# Mutating a nanobody against a TusA family sulfurtransferase

The target was a sulfurtransferase TusA family protein from Oceanospirillales.

Target sequence: MQTNIKQDIIDASGLACPLPLLKVKQWLARAEPGARLRVIADDPGSARDIPRFLAASPHQLLRETRTDNIWVGEIEAGQ

Starting nanobody, numbered sequentially along the chain: QVQLVESGGGLVQAGGSLRLSCAVSGRTSNIADAGWFRQAPGKEREFVATILWDRGIPLYADSVKGRFTISRDTAKNMVFLQMNSLKIEDTALYYCAVFLRDPRGEPGTYSSTIYWGQGTQVTVSS

Structure prediction before any mutation:
Amino acid sequence: MQTNIKQDIIDASGLACPLPLLKVKQWLARAEPGARLRVIADDPGSARDIPRFLAASPHQLLRETRTDNIWVGEIEAGQ
Amino acid sequence: QVQLVESGGGLVQAGGSLRLSCAVSGRTSNIADAGWFRQAPGKEREFVATILWDRGIPLYADSVKGRFTISRDTAKNMVFLQMNSLKIEDTALYYCAVFLRDPRGEPGTYSSTIYWGQGTQVTVSS
Repeated sequence: MQTNIKQDIIDASGLACPLPLLKVKQWLARAEPGARLRVIADDPGSARDIPRFLAASPHQLLRETRTDNIWVGEIEAGQ
Repeated sequence: QVQLVESGGGLVQAGGSLRLSCAVSGRTSNIADAGWFRQAPGKEREFVATILWDRGIPLYADSVKGRFTISRDTAKNMVFLQMNSLKIEDTALYYCAVFLRDPRGEPGTYSSTIYWGQGTQVTVSS
């Protein structure tokens, strides 16, 4: 058991499109391959736009869910 | 600074159900997420489910979607995993985890540190 394992989190709640995607892109630009990010977004576009961006990228969307207007995703950085 | 105690594991036949509980104590004011992970013999610890602490929104591994339900009680600092339709492949040591918030420089962005319980054994037989 290790207490210093980390996962980065972007809580983009309340941010308007396209700010949640821009924060994800900025994080990915500096991430090492294999780094993990959890994203929370509640704007109308992020549930479509973030998965669409990732699908065209070397990065992976590991899992996602949408409850009411809140999208939550977990991303792994690629090369 | 936090202590996690799992319970509810045991031996069950395939198709059966179990409910795991996890009591979280200590410095609990910064919980961002809580979750369950599992480790089968000879394998790496793998994600099962998490739940956003304040909003109650769950995420599941594909292998357990539709069969497992995570929930939490923020007043009692408890995390639960209802496991239905259990399969032999679900046999593992199940760990409760909490993700404590560790603020970073940008607003809305933070790292979290994971704290683990000791694990509770779930064994599914045919």

All structures and binding effects described here were computed, not measured.

## The CDR3 strand pairing and the CDR2 contacts

Trial 1 changed the nanobody's Ser112 to Glu, and predicted binding was greatly reduced. In the starting design, the backbone of this CDR3 serine hydrogen-bonded to that of the target's Gln7, part of a strand-like pairing between the proteins. A charged side chain may have disturbed the pairing, but the variant could not be placed reliably on the target. The starting design remained the baseline, the best design so far.

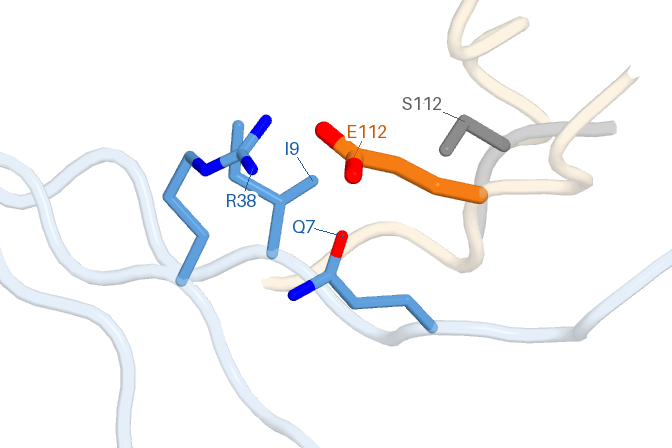
Ser112 to Glu near the target's Gln7, Ile9 and Arg38, with the old side chain gray, the new one orange and target residues blue. In every panel, a dashed line is a polar contact in that particular model; the discussion ignores those that don't recur across predictions.

Trial 2 combined Arg55 to Trp with Leu59 to Gly, both in CDR2, and was computed to be unfavorable. Arg55 had formed a salt bridge with the target's Asp11 and a hydrogen bond with Ser13, while Leu59 had rested against target residues Arg63, Glu64, Thr65 and Val72. Tryptophan lacks the charge and glycine the bulk, so either could have mattered. The binding geometry was uncertain, and the pair was dropped.

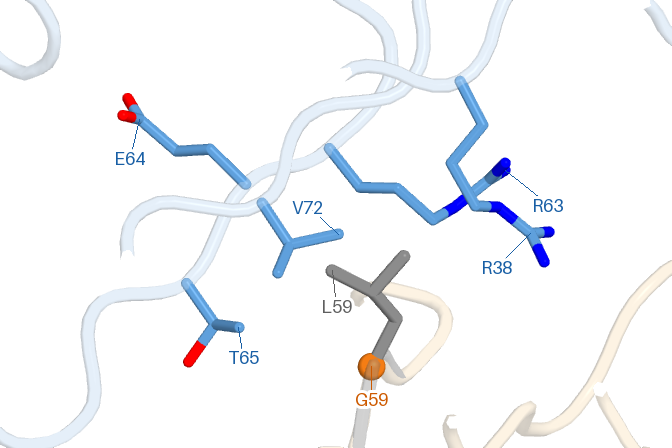
Leu59 to Gly, overlaid on the earlier design's pose, with the target's Arg38, Arg63, Glu64, Thr65 and Val72.

With Arg55 to Gly and Tyr110 to His in trial 3, predicted binding was sharply reduced. Tyr110, in CDR3, had met the target's Ile9 through both a backbone hydrogen bond and nonpolar contact. Histidine offers less hydrophobic surface, and glycine cannot replace the bridge to the target's Asp11. No dependable model of the complex emerged, and neither mutation was kept.

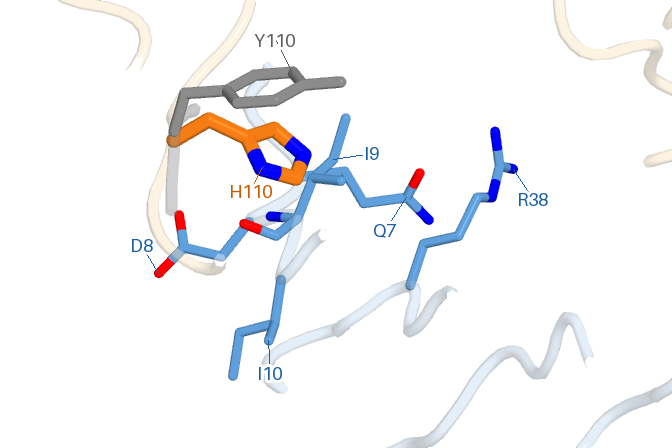
Tyr110 to His, overlaid on the earlier design's pose, with the target's Gln7, Asp8, Ile9, Ile10 and Arg38.

Trial 4, Thr50 to Trp in CDR2 with Tyr115 to His in CDR3, was computed to be strongly unfavorable. Thr50 had only grazed the target's Arg38, and Tyr115 had lain against the target's Thr3. Crowding by the tryptophan was one possible cause, though the variant's position was too uncertain to tell. It was discarded.

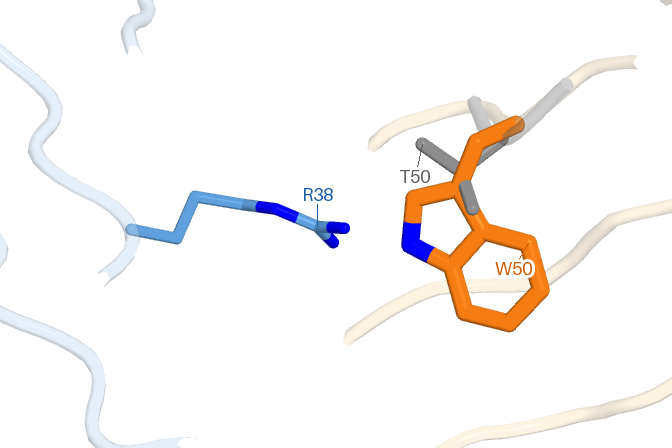
Thr50 to Trp beside the target's Arg38.

Arg55 to Ser and Arg104 to Asn, in trial 5, reduced predicted binding. These arginines, in CDR2 and CDR3, had formed salt bridges with the target's Asp11 and Asp8 respectively. Short neutral side chains presumably complemented those acids less well, although no trustworthy arrangement was found. Both arginines stayed.

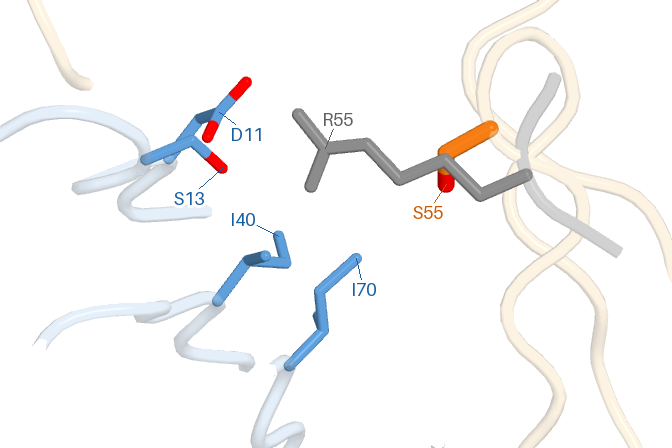
Arg55 to Ser with the target's Asp11, Ser13, Ile40 and Ile70.

## CDR3 side chains and the Leu59 patch

Trial 6 made two CDR3 mutations, Asp102 to Asn and Ser112 to Leu, and left predicted binding essentially unchanged. Asn102 gave up the salt bridge to the target's Lys6 and found no lasting partner. Leu112 kept the backbone bond to the target's Gln7 and added contact with Gln7 and Ile9, while the nanobody's Ser111 lost its hydrogen bond to the target's Asp8. Gains and losses may have cancelled, and the baseline stood.

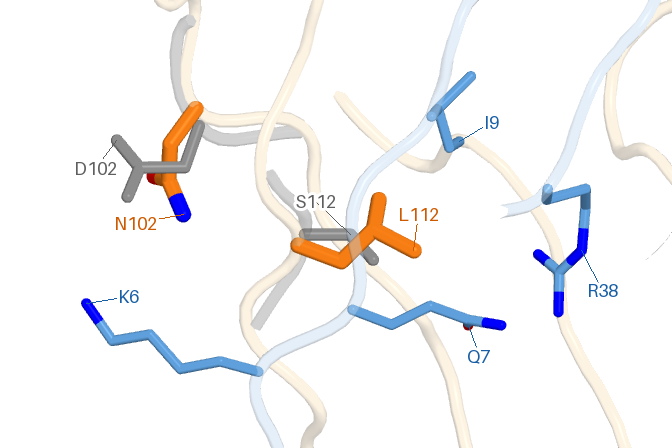
Ser112 to Leu and Asp102 to Asn with the target's Lys6, Gln7, Ile9 and Arg38.

Leu59 to Asn, alone in trial 7, was computed to be unfavorable. Asparagine is close to leucine in size but polar, and the variant had no well-defined placement. Together with trial 2, this suggested that the target's Val72 and the nonpolar parts of Arg63, Glu64 and Thr65 preferred a hydrophobic partner. Leucine was retained.

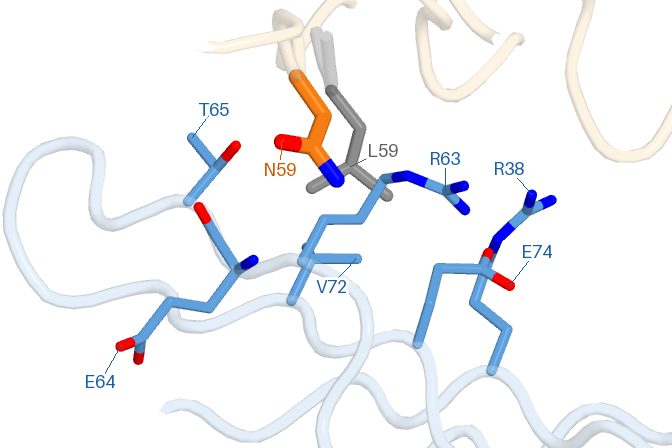
Leu59 to Asn with the target's Arg38, Arg63, Glu64, Thr65, Val72 and Glu74.

In trial 8, Gly108 to Glu and Thr113 to Asn, both in CDR3, reduced predicted binding. Gly108 had made a backbone hydrogen bond with the target's Asp11, and Thr113 had touched the target's Thr3. A glutamate might have been repelled by Asp11, but the modelled complex was too uncertain to show this or to separate the mutations. Both were set aside.

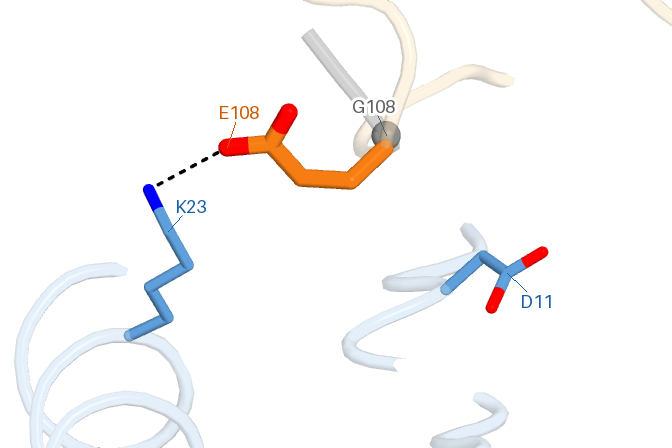
Gly108 to Glu with the target's Asp11 and Lys23.

Trial 9 changed Tyr110 to Asp and was computed to be highly unfavorable. A short, charged side chain replaced the ring that had covered the target's Ile9, probably a poor match for that hydrophobic surface. The variant found no convincing position and was not kept.

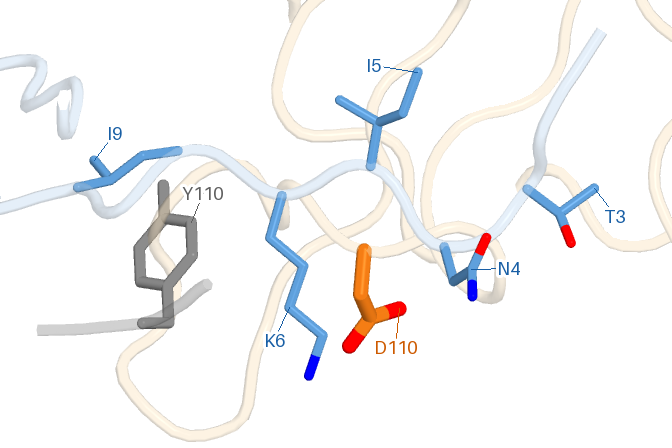
Tyr110 to Asp, overlaid on the earlier design's pose, with the target's Thr3, Asn4, Ile5, Lys6 and Ile9.

## CDR3 along the target's first strand

Trial 10 paired Thr109 to Phe with Ser112 to Ala, and predicted binding was improved. Thr109 had only brushed the target's Ile9 and Ile10, whereas Phe109 settled against Asp8, Ile10 and the helix residue Trp27. Ala112 preserved the backbone bond to the target's Gln7, and the framework residue Trp116 lost contact with the target's Met1. Burying more nonpolar surface was a plausible explanation, though neither mutation was tested alone. This design became the baseline.

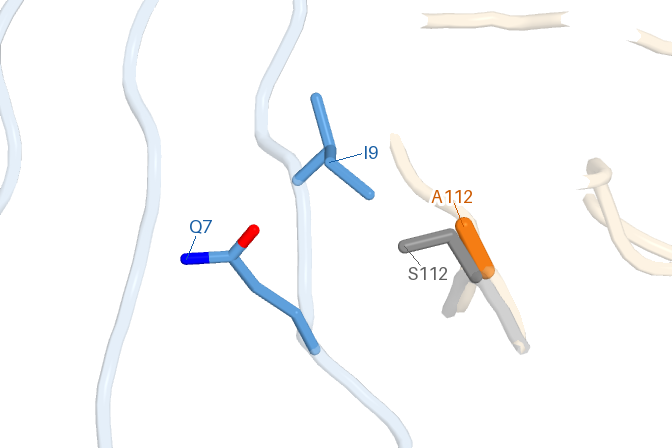
Ser112 to Ala with the target's Gln7 and Ile9.

Gly108 to Trp, in trial 11, was computed to be favorable. The backbone bond to the target's Asp11 survived, and the new ring leaned against the target's Lys23, whose long, positively tipped side chain can suit an aromatic partner. Evidently the position had room for bulk, making size an unlikely problem for the glutamate in trial 8. Trp108 joined the baseline.

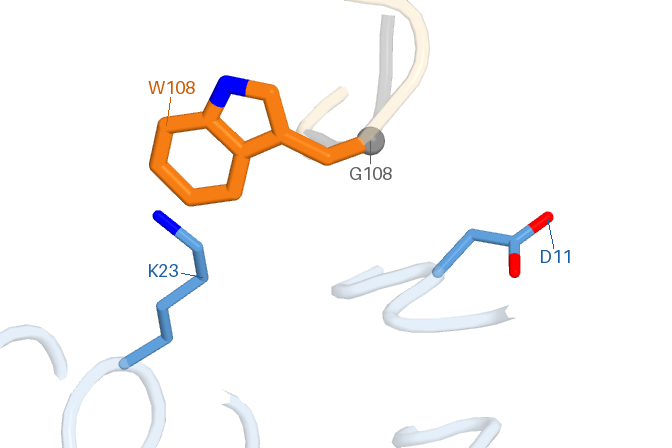
Gly108 to Trp with the target's Asp11 and Lys23.

Trial 12 reverted Phe109 to Thr and Ala112 to Ser, and predicted binding was greatly reduced. Thr109 made only glancing contact with the target's Ile9 and Ile10 and did not reach Trp27. Ser112 kept its backbone bond and added a side-chain hydrogen bond to the backbone of the target's Gln7, which was not enough. Phe109 and Ala112 stayed, their value as a pair supported but their separate shares unknown.

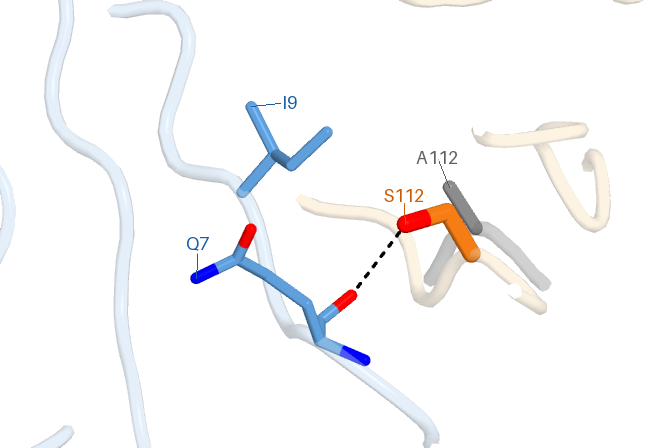
Ala112 to Ser with the target's Gln7 and Ile9.

Ser111 to Ala with Thr113 to Leu, in trial 13, was computed to be strongly unfavorable. Without a hydroxyl, Ala111 lost the hydrogen bond to the target's Asp8 and only skimmed Gln7 and Asp8. Thr113 had lain against the target's Asn4 in this baseline, whereas Leu113 met Lys6. Either the lost bond or the shifted contact could have been responsible, and both mutations were dropped.

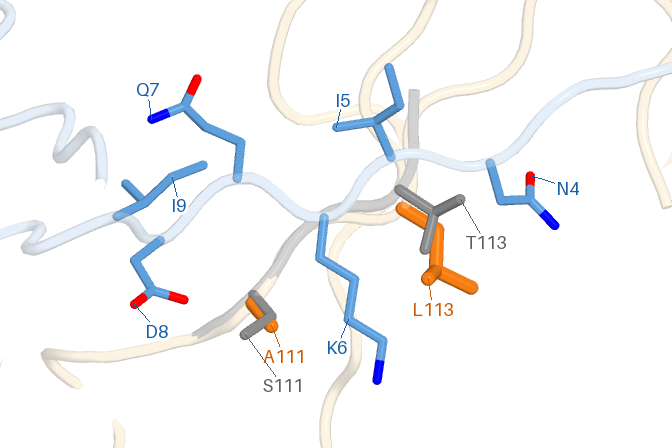
Ser111 to Ala and Thr113 to Leu with the target's Asn4, Ile5, Lys6, Gln7, Asp8 and Ile9.

Trial 14, Tyr110 to Ile, reduced predicted binding. Isoleucine kept both kinds of contact with the target's Ile9, and the nanobody's Ile114 gained contact with the target's Gln7. However, Phe109 lost the target's Ile10 and Ser111 its bond to the target's Asp8. Tyrosine, which stayed, seemed to help position its neighbors in a way that hydrophobicity alone did not.

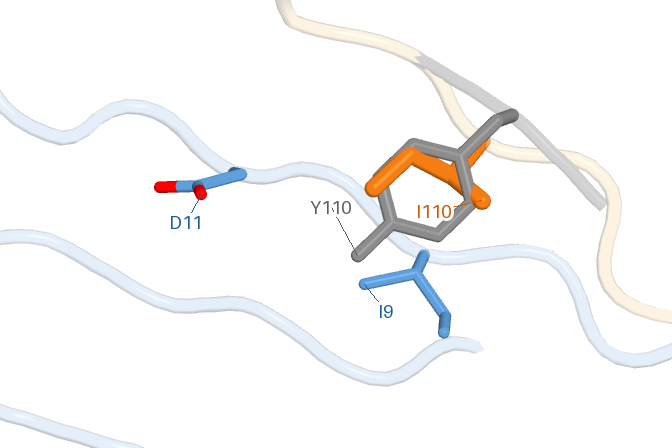
Tyr110 to Ile with the target's Ile9 and Asp11.

After Tyr110 to Phe and Ala112 to Phe in trial 15, predicted binding was much reduced. Both residues kept their backbone bonds, Phe110 still covered the target's Ile9, and Phe112 added contact with the target's Gln7 and Ile9. The nanobody's Arg104 even regained its salt bridge to the target's Asp8. These contacts did not explain the result, and the baseline was retained.

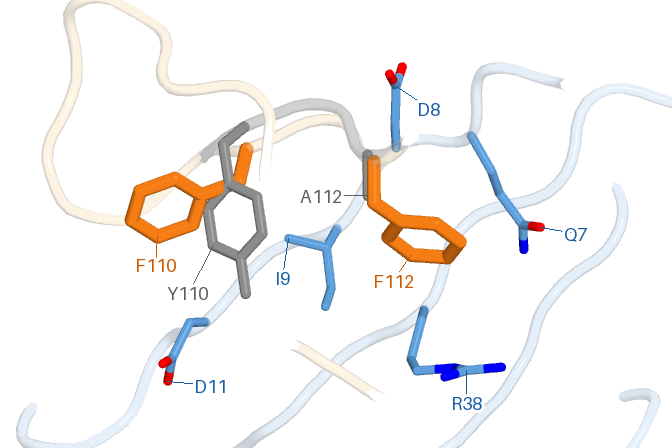
Ala112 to Phe and Tyr110 to Phe with the target's Gln7, Asp8, Ile9, Asp11 and Arg38.

## The target's sheet face and Asp8

Trial 16 introduced Asp33 to Glu in CDR1 and Pro58 to Lys in CDR2, and predicted binding was greatly improved. Glu33 maintained the salt bridge to the target's Arg38, and Lys58, like the proline, scarcely reached the target's Thr65. Nearby, the nanobody's Leu52 and Ile57 both gained contact with the target's Val72. A longer acid or a backbone freed from proline may have let CDR2 sit more closely, but the two effects could not be separated. Both mutations entered the baseline.

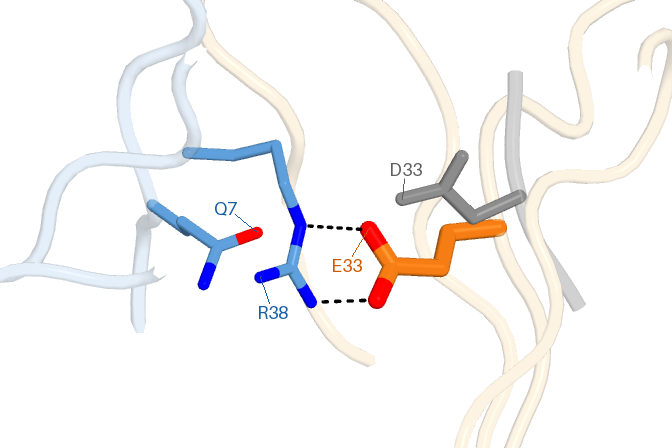
Asp33 to Glu with the target's Gln7 and Arg38.

Trial 17 changed Ser111 to Asp and was computed to be very unfavorable. The hydrogen bond to the target's Asp8 gave way to a salt bridge with Lys6, but the new carboxylate sat close to that of Asp8. Repulsion probably outweighed the bridge, and Trp116 also lost contact with the target's Gln2. Like alanine earlier, this aspartate could not donate serine's hydrogen bond, and it was not kept.

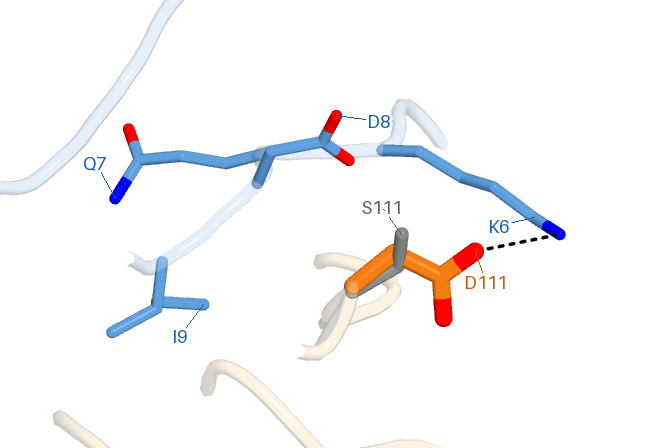
Ser111 to Asp with the target's Lys6, Gln7, Asp8 and Ile9.

In trial 18, Leu52 to Arg sharply reduced predicted binding. This CDR2 leucine had covered the target's Ile40 and Val72, while arginine retained only Ile40. The nanobody's Ile57 lost the target's Thr67, although Glu33 gained further contact with the target's Arg38. A charged group probably suited this hydrophobic patch poorly, and leucine stayed.

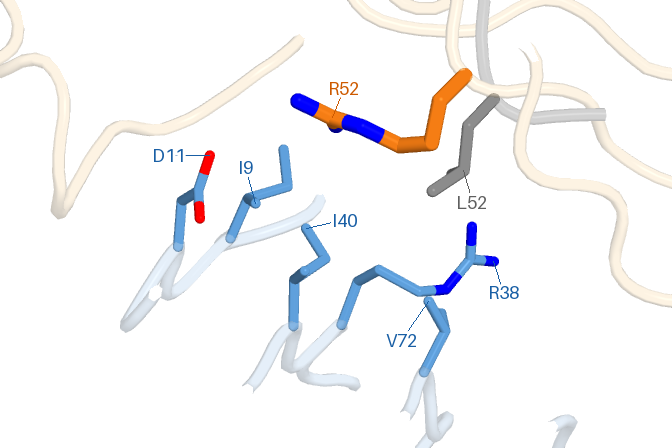
Leu52 to Arg with the target's Ile9, Asp11, Arg38, Ile40 and Val72.

## The design and the target's preferences

The best design came from trial 16 and carried Asp33 to Glu, Pro58 to Lys, Gly108 to Trp, Thr109 to Phe and Ser112 to Ala. Its predicted binding was greatly improved over the start, and its interface was modelled with confidence.

Final sequence: QVQLVESGGGLVQAGGSLRLSCAVSGRTSNIAEAGWFRQAPGKEREFVATILWDRGIKLYADSVKGRFTISRDTAKNMVFLQMNSLKIEDTALYYCAVFLRDPRGEPWFYSATIYWGQGTQVTVSS

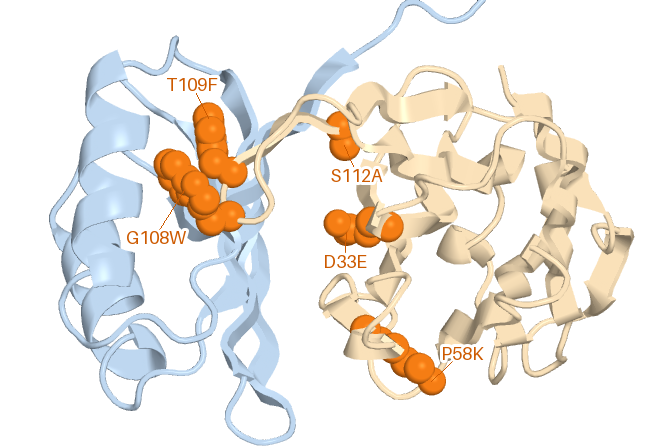
The whole final complex, with the target pale blue, the nanobody pale orange and side chains that differ from the start as orange spheres.

The predictions favored a CDR3 whose backbone paired with the target's Ile5, Gln7, Ile9 and Asp11. Along it, they favored Trp108 against the target's Lys23, Phe109 against Ile10 and Trp27, Tyr110 over Ile9, and Ser111 donating a hydrogen bond to Asp8. A small residue at nanobody position 112 accompanied Phe109 in the best design, although leucine had been tolerated in an earlier pair.

On the target's sheet, the predictions favored hydrophobic side chains at nanobody positions 52 and 59, flanking Ile57 and covering the target's Ile40, Val72 and Arg63 to Thr65. They also favored Glu33, facing the target's Arg38, together with Lys58. Arg55 bridged to the target's Asp11, and every variant lacking it fared worse, though each carried a second mutation.

The predictions argued against acids at nanobody positions 110, 111 and 112, against polar or charged replacements for Leu52 and Leu59, and against assuming that an added contact would mean better binding.